The surface that the binder covered on its target, a DUF3467 domain-containing protein from Cytophagales, was built mainly from two helical stretches, with a short strand and the tail of the chain at its edges. It mixed nonpolar patches of proline and leucine with charged glutamates and lysines. All structures and outcomes described here were computed, and experiments might show different effects on binding.

The target sequence: MKVIFKPEGGFGFFPGLNKPLELSCDNLPEPEAHHLQELLNDACFFDLPSQSPESSRGADQKHYTIQVEDNGQAHSVAFSDTDANAALQNLVSYLSKKQQESRSGL

The starting binder, a nanobody of 121 residues: EVQLVESGGGLVQPGRSLTLSCAASGFTFSSASMTWYRQAPGKQRELVAFISSYFTYYADSVKGRFTISRDNAKNSIYLQMNSLRPEDTALYYCAAHVFPSRGSVRYETYWGQGTQVTVSS

In silico complex, binder last:
């Protein structure tokens, strides 16, 4: 399973400093790969529409794109911070933290 | 450079308790995931306990008896082992899962040397 996470917009957004995160479950510790799968299942990710109902995309609105490829399934969901339900917010929180860890390195 | 140093192993009687420590250096400790593994002679290495900033995980064989914890101020993780059994006898390893460079898309796993735990009468 492969996940691509692209945050954009909102306070402090800088396109050149905000590379997409790529995670492969083959590269994660087993408990963490399991946790990521639970987050996707809780969000019913593969049942979500490719784009949530429209909300403002002003300069202070955070927007996310999450793409998941799993066992021949592929799905991409784009949504704003204000449109994310609790399960999507949990998924975004996890991916955002992983992106920060990736930027820090050692 | 990444360094992980385990301590606290020893010989104990069945039913007793032992606490393992793993001191870490050479990476941003608060952003890393950490694991205790163990390996008995002639067996494959197995996961015992995992800790990240989000959750903990335990192998079924140790759930309810072992507790992993983290102290960011001391750059250390711990494994509290209660109600020890002979089958817990193994070399216990600390591991750190970190992104090795800025923008890396892959974790790397770094290993300690291990500390021996022997549970015997």
């Amino acid at each position: 399973m492969k996940v691509i996470f692209k945050p954009e917009g909102g306070f402090g957004f800088f396109p050149g400093l905000n590379k997409p995160l790529e995670l492969s479950c083959d590269n994660l510790p087993e408990p963490e790969a399991h946790h990521l799968q639970e987050l996707l299942n809780d969000a019913c990710f593969f049942d979500l529409p490719s784009q949530s109902p429209e909300s403002s995309r002003g300069a202070d609105q955070k927007h996310y794109t999450i793409q998941v490829e799993d066992n021949g399934q592929a799905h991409s969901v784009a949504f704003s911070d204000t449109d994310a339900n609790a399960a999507l917010q949990n998924l975004v929180s996890y991916l955002s933290k992983k992106q920060q860890e990736s930027r820090s390195g050692l | 450079e990444v360094q992980l140093v385990e301590s606290g192993g020893g010989l104990v009687q069945p039913g007793r308790s032992l606490t393992l420590s793993c001191a870490a250096s050479g990476f941003t400790f608060s952003s890393a995931s950490m694991t205790w593994y163990r390996q008995a002679p002639g067996k494959q290495r197995e996961l015992v306990a995992f800790i990240s900033s989000y959750f903990t995980y335990y192998a079924d064989s140790v759930k309810g008896r072992f507790t992993i914890s983290r102290d960011n101020a001391k750059n250390s993780i711990y494994l509290q082992m209660n109600s020890l059994r002979p089958e817990d006898t193994a070399l216990y390893y600390c591991a750190a899962h970190v992104f090795p460079s800025r923008g890396s898309v892959r974790y790397e796993t770094y290993w300690g040397q291990g500390t021996q735990v022997t549970v015997s009468s």

Numbering runs sequentially along each chain and follows no antibody scheme. In the starting model, the binder's L47, F50, F55 and Y57 gathered around target P31, while binder Y54 lay against S93, Y94 and K97 of the target's other helix. The binder's third antigen-binding loop, CDR3, reached from target E22 in the strand to the terminal L106. This design was the first lead, and each round applied two substitutions to the current lead.

Round 1 tested F55->I with Y107->W, and the predicted effect was detrimental. Binder F55 had rested on target P31 and H35, and binder Y107 had hydrogen-bonded to target K98 and E101. The variant could not be placed reliably, so the loss of one ring and the enlargement of the other were only possible causes. Neither substitution was kept.

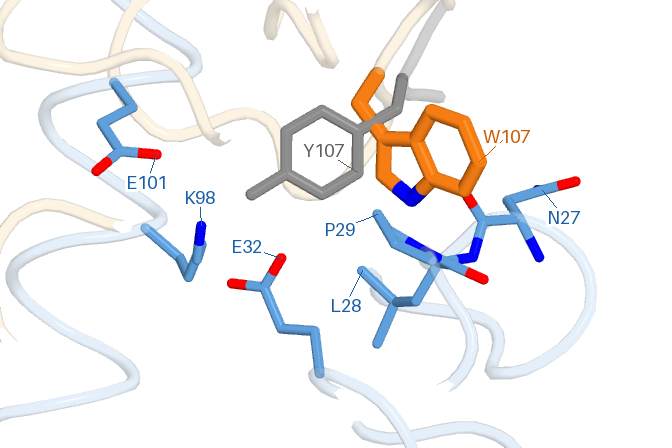
Y107->W laid onto the earlier design's pose, with the old side chain gray, the new one orange and target residues, including L28, K98 and E101, blue. These views use one predicted model apiece and draw its polar contacts as dashes; a bond that most other predictions lack is treated as absent in the text.

In round 2, the modeled complex suggested that V98->F with S104->N left binding about the same. Binder F98 covered target L106 as valine had, while N104 only grazed target S102, to which the serine had made a backbone hydrogen bond. The binder also lost hydrogen bonds to target E101 and L106, perhaps offset by new packing on target L23 and N27. The starting design remained the lead.

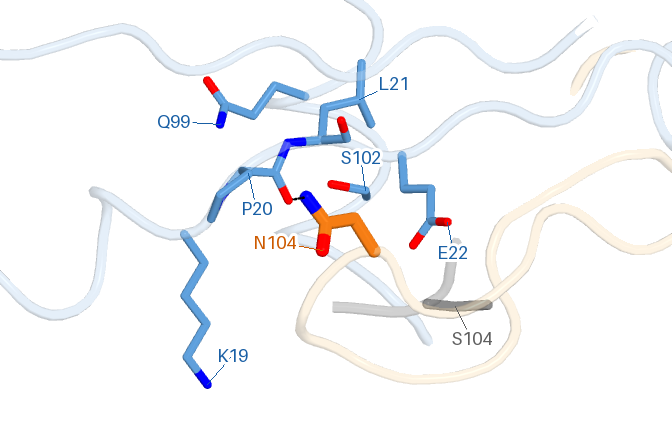
S104->N beside target K19 to E22, Q99 and S102.

Round 3 set S53->D with Y54->F against the current lead, and predicted binding was superior. In CDR2, binder S53 had scarcely reached the target, whereas aspartate formed a salt bridge with target K97, despite the like charge of target E101 nearby. Binder F54 retained the packing on target S93, Y94 and K97 but gave up a hydrogen bond to the S93 backbone. A charge pair beside a nonpolar ring plausibly suited lysine, with its charged tip and hydrocarbon stem. Both substitutions were carried forward.

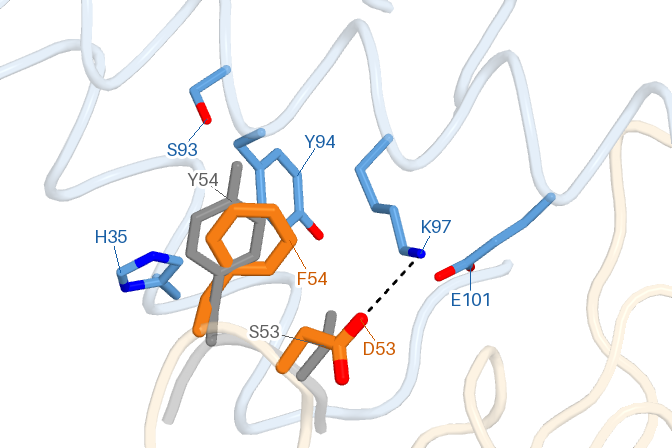
S53->D and Y54->F with target S93, Y94, K97 and E101.

For F55->Y with S101->R in round 4, the computed verdict was unfavorable. Binder Y55 added hydrogen bonds to the backbone of target P31 and E32, while binder R101, like the serine before it, hardly met the target. Elsewhere, binder Y107 lost its contact with target P29 and its bond to E32. A hydroxyl must shed water to enter an interface, and the new bonds may not have repaid that cost. The lead stood.

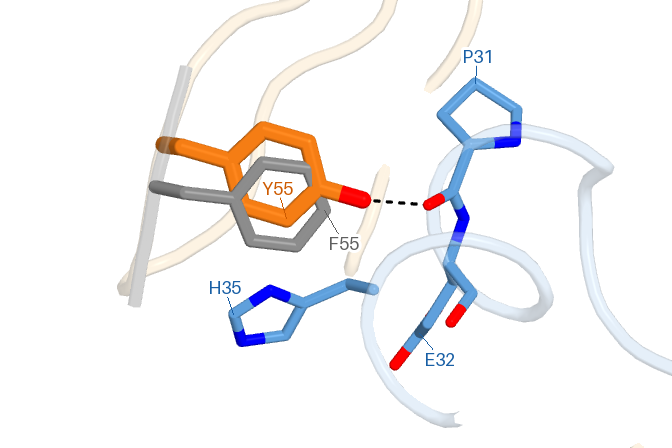
F55->Y beside target P31, E32 and H35.

The H97->F and F99->N substitutions of round 5 severely compromised predicted affinity and were dropped. In CDR3, H97 had leaned on target P29, and F99 had lain across target E101 and S102 while its backbone bonded to that of target L106. No dependable pose emerged, but a small polar amide would presumably replace little of the surface offered by the ring at position 99.

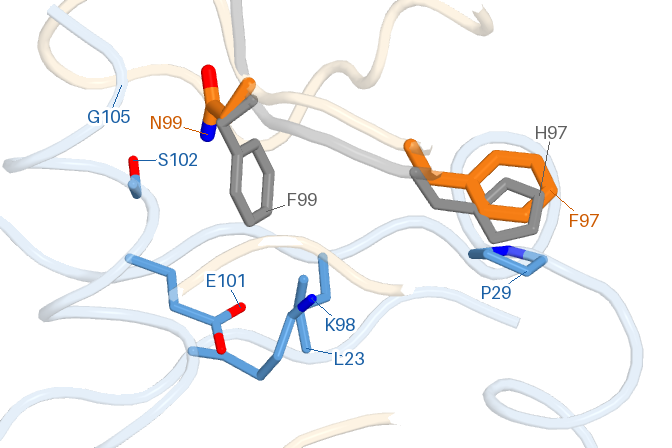
H97->F and F99->N with target P29, K98, E101 and S102.

Against the current lead, round 6's P100->V with V105->N lost on predicted affinity. Binder V100 made no lasting contact, while N105 traded valine's packing on target E22 for hydrogen bonds to the target's E22 backbone and S102, plus contact with L23. The pose shifted, and the salt bridge to target K97 disappeared along with some packing on P31 and L106. Either removing a stiff proline or satisfying the short amide could have moved the binder. The pair was discarded.

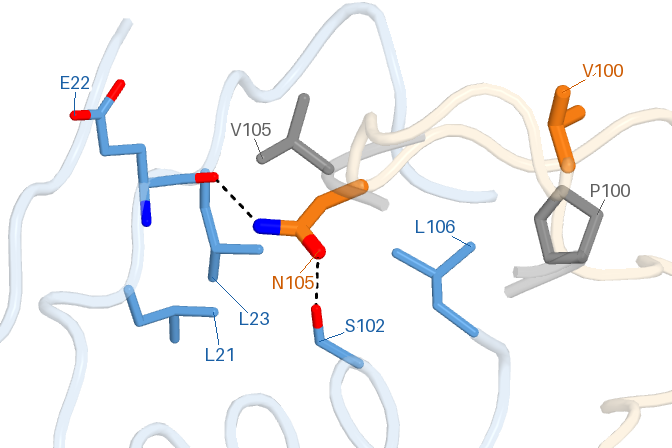
P100->V and V105->N with target E22, L23, S102 and L106.

Round 7 assessed F54->Y with F99->Y, and the computed effect was detrimental. Binder Y99 kept the contacts of phenylalanine, but Y54 no longer reached target S93, and binder Y107 lost its hydrogen bonds to target E32 and K98. The added hydroxyls earned no new bonds to the target and may have unsettled the surrounding fit, so both phenylalanines stayed.

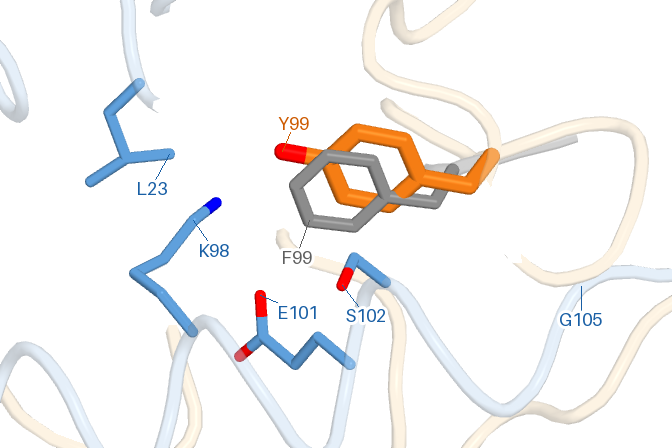
F99->Y among target L23, K98, E101, S102 and G105.

In round 8, modeling suggested that F55->Y with F99->Y loosened binding. The original rings had sat on separate helices, one at target P31, E32 and H35, the other at E101 and S102. The variant's placement was too uncertain to show what became of those contacts, and the lead was unchanged.

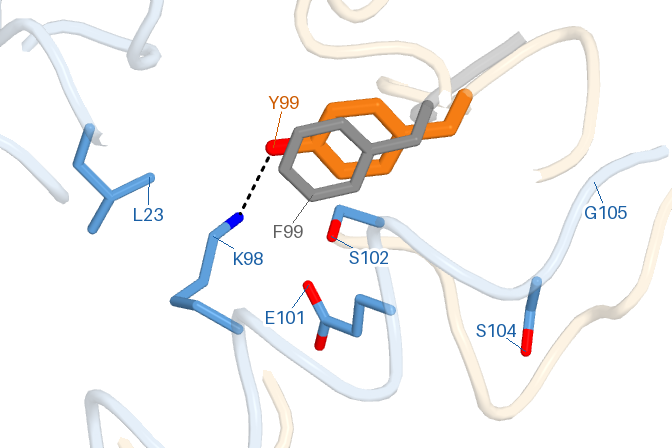
F99->Y with target L23, E101, S102 and S104.

When S31->T with V98->P was compared with the current lead in round 9, its predicted binding was far inferior. Binder S31, in CDR1, had touched target E101, and binder V98 had rested against target L106. Proline restricts the backbone and might have distorted CDR3, although without a trustworthy pose the threonine could not be cleared. Neither was retained.

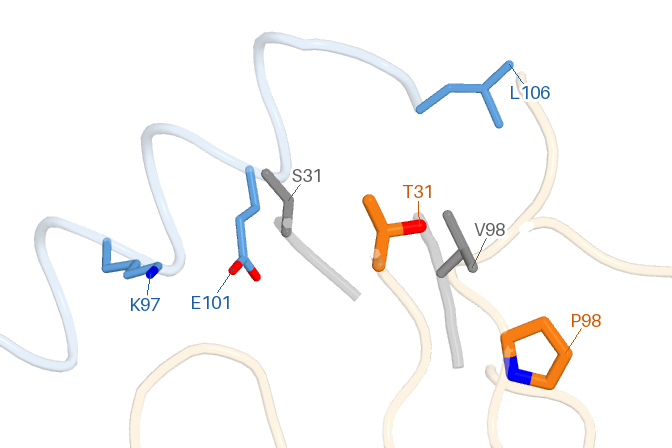
S31->T and V98->P with target K97, E101 and L106.

For round 10's F54->Y with F55->Y, the modeled verdict on binding was unfavorable. Binder Y54 hydrogen-bonded to target E32 and K98 and exchanged contact with target S93 for H35, while binder Y55 again bonded to the backbone of target P31 and E32. The added bonds did not make a better design, possibly because these polar groups were already well served by water. The lead held.

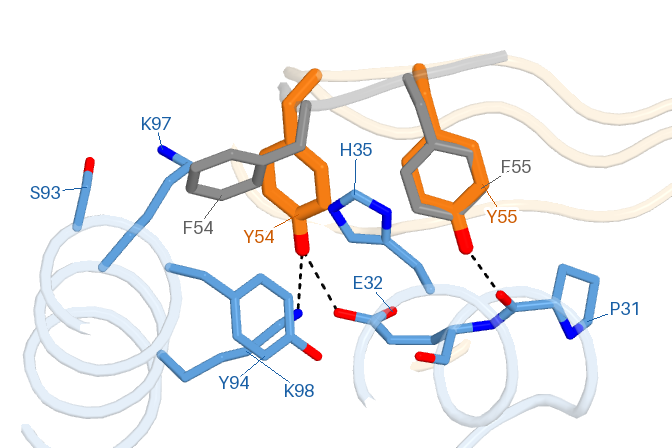
F54->Y and F55->Y with target P31, E32, H35, Y94, K97 and K98.

In round 11, D53->S with Y107->F sharply reduced expected affinity. The first substitution removed the charge that had paired with target K97, and the second removed the hydroxyl from a residue that had bonded to target E32, K98 and E101. Losing both sets of polar contacts was a plausible cause, but the variant had no reliable pose to confirm it and was set aside.

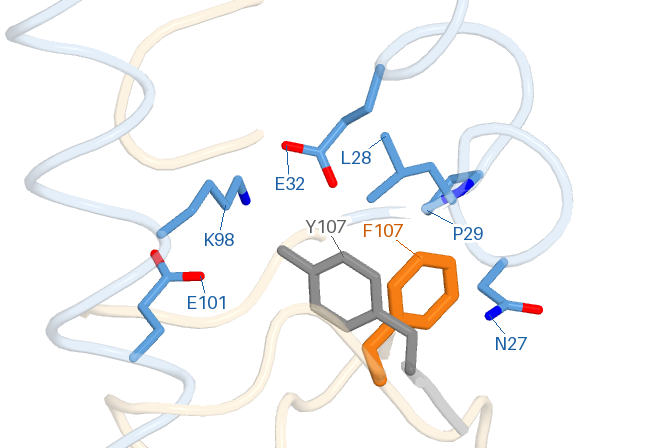
Y107->F laid onto the earlier design's pose, near target L28, P29, E32, K98 and E101.

Against the current lead, F55->W with Y107->L tied on predicted affinity in round 12. Binder W55 covered target P31, E32 and H35 as phenylalanine had. Binder L107 kept only the packing on target L28 and none of tyrosine's hydrogen bonds. Those bonds therefore seemed dispensable, unless the larger ring at position 55 had made up for them. The tie left the lead in place.

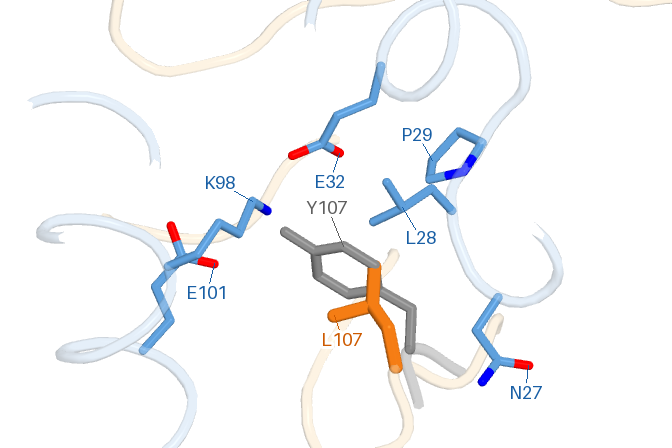
Y107->L with target L28, P29, E32, K98 and E101.

Round 13 tested S101->D with R106->K, and the predicted effect was inconsequential. Binder position 101 stayed at the fringe of target S102 and G105, where a new charge probably mattered little. Binder K106 still lay against target N27, though without arginine's hydrogen bond. Neither substitution was adopted.

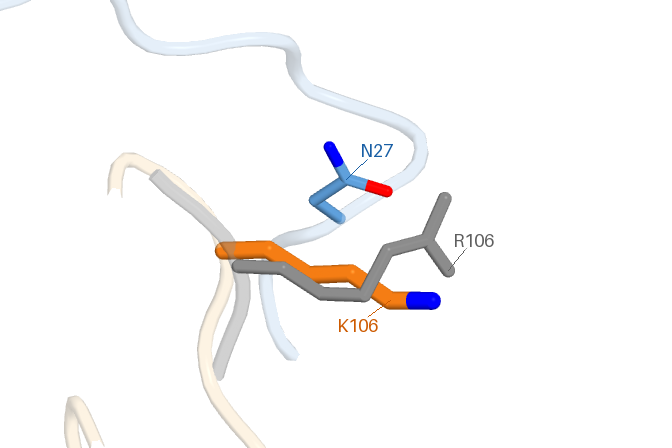
R106->K beside target N27.

The modeled complex of round 14 suggested that F54->S with V105->Q tightened binding. Binder S54 surrendered the ring's packing and only brushed target K97. Binder Q105, however, hydrogen-bonded to the backbone of target P20 and E22 and lay along L21 and E22, and binder S33 regained a bond to target E32. Longer than the asparagine of round 6, glutamine may have reached the strand without pulling the binder out of place. The pair became part of the new lead.

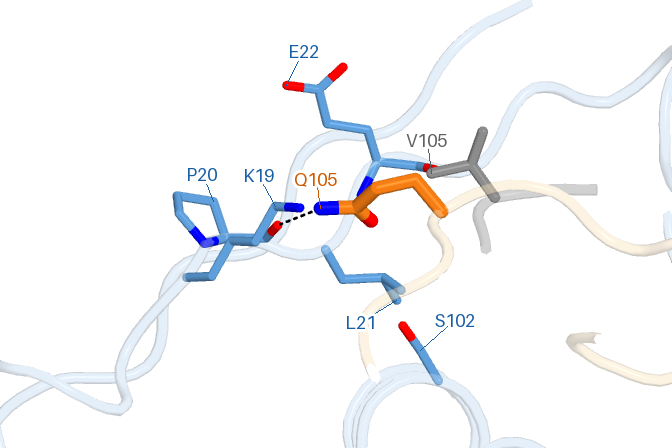
V105->Q beside target K19, P20, L21 and E22.

Round 15 set F50->Y with Q105->V against this lead, and computed binding was inferior. Binder Y50 stayed on target P29 and P31 and gained a hydrogen bond to E32, while V105 lost the bonds to the target backbone and touched only E22. This agreed with a useful role for glutamine, though a cost from the tyrosine could not be excluded. The lead kept F50 and Q105.

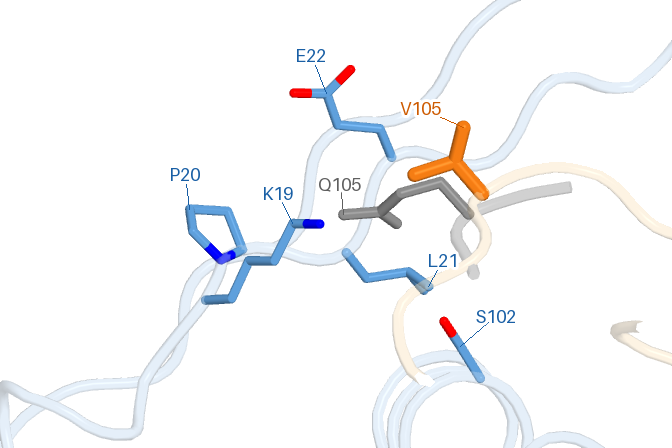
Q105->V beside target P20, L21, E22 and S102.

The G26->F and F99->Q substitutions of round 16 greatly weakened predicted affinity and were rejected. Binder G26, in CDR1, had only skirted target L106, whereas F99 had covered target E101 and S102. No credible pose was found. The result echoed the amide tried at position 99 in round 5, but a bulky ring in place of glycine might also have strained CDR1.

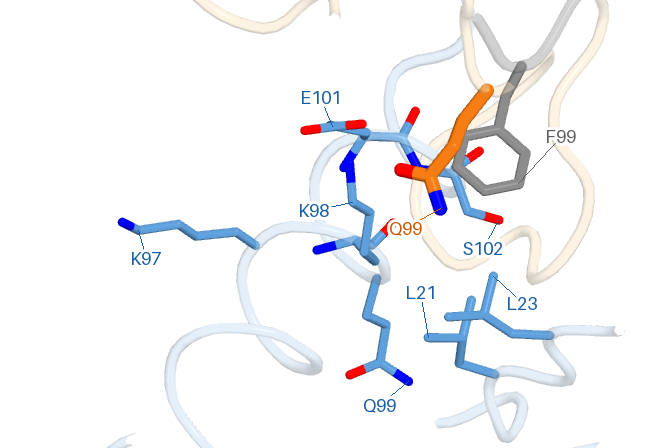
F99->Q laid onto the earlier design's pose, near target L23, K98, E101 and S102.

Against the current lead, round 17's S54->F with Y107->L won on predicted affinity by a wide margin. Binder F54 recovered the packing on target S93, Y94 and K97. Binder L107 gave up hydrogen bonds to target K98 and E101 and made only glancing contacts, while neighboring R106 gained a bond to target N27. The restored ring was the more evident explanation, although its share was not isolated. Both substitutions were carried forward.

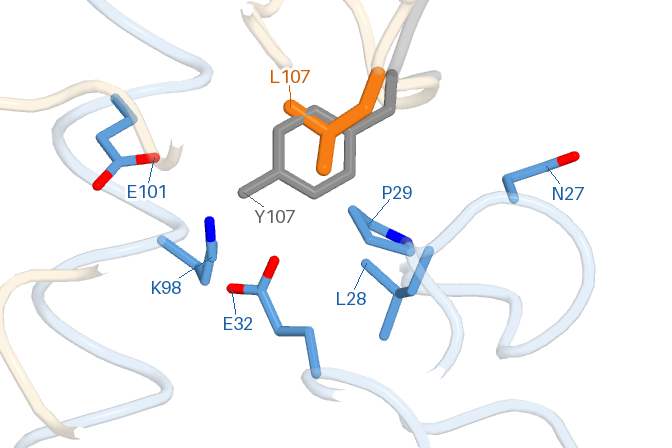
Y107->L among target N27, L28, P29, E32 and K98.

For D53->L with F55->Y in round 18, the predicted verdict was unfavorable. Binder L53 lay against target K97 but could not pair with its charge, and binder F54 lost touch with target S93. Binder Y55 once more bonded to the backbone of target P31 and E32. Either the missing salt bridge or the added hydroxyl could have been responsible, and the lead stayed as it was.

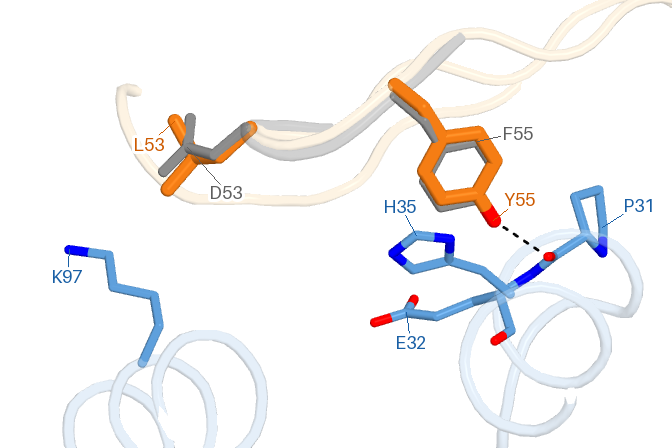
D53->L and F55->Y with target P31, E32, H35 and K97.

In round 19, F99->R with S104->R badly compromised expected affinity. Long, positively charged side chains replaced the binder's ring over target E101 and S102 and the small serine that had made a backbone hydrogen bond with S102. Crowding, or repulsion from target K98, was conceivable, but the variant could not be positioned with confidence and was not kept.

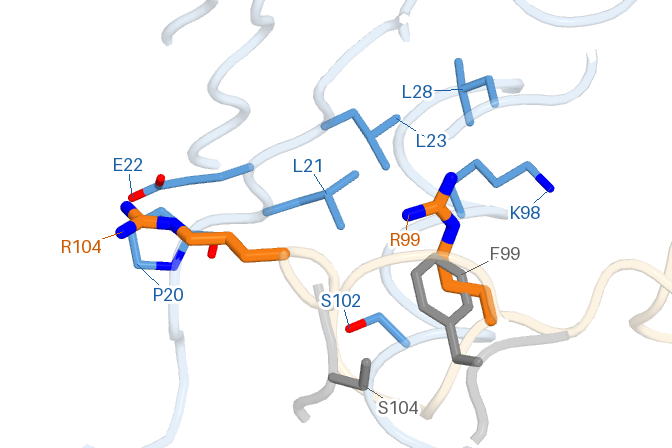
F99->R and S104->R laid onto the earlier design's pose, near target E22, L23, K98 and S102.

The best design overall came from round 17. It differed from the start by S53->D, Y54->F, V105->Q and Y107->L, had a confidently modeled interface, and was predicted to bind far better.

Its sequence: EVQLVESGGGLVQPGRSLTLSCAASGFTFSSASMTWYRQAPGKQRELVAFISDFFTYYADSVKGRFTISRDNAKNSIYLQMNSLRPEDTALYYCAAHVFPSRGSQRLETYWGQGTQVTVSS

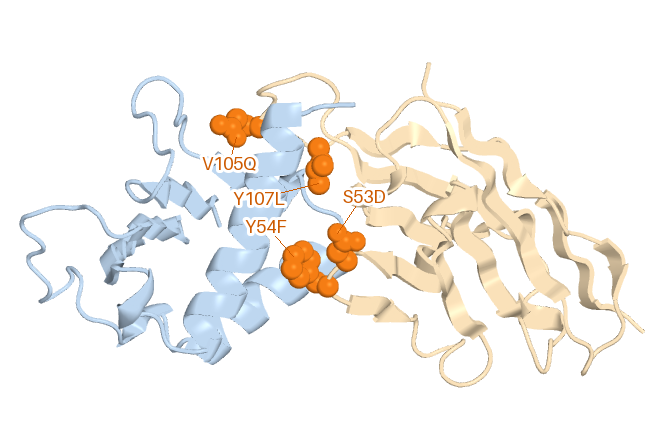
The whole final complex, with the target pale blue, the binder pale orange and the side chains that differ from the start as orange spheres.

Because substitutions came in pairs, the preferences of single positions remained inferences. The predictions favored a binder with aspartate at 53 to pair with target K97, phenylalanine at 54 to cover the same helix, and glutamine at 105 to bond with the target backbone at P20 and E22. They also favored keeping the binder's F50 and F55 around target P31, and F99 over target E101 and S102. Leucine served at binder position 107 without hydrogen bonds, and a design with aspartate at 101 and lysine at 106 was about as good as its parent.

The predictions disfavored every variant that put tyrosine at binder position 55, removed the aspartate at 53 or replaced the phenylalanine at 99, where amide or charged replacements accompanied large losses. On this surface they favored nonpolar rings on the helices, a charge partner for the lysine and a long amide at the strand over extra hydroxyls, even when those hydroxyls found hydrogen bonds.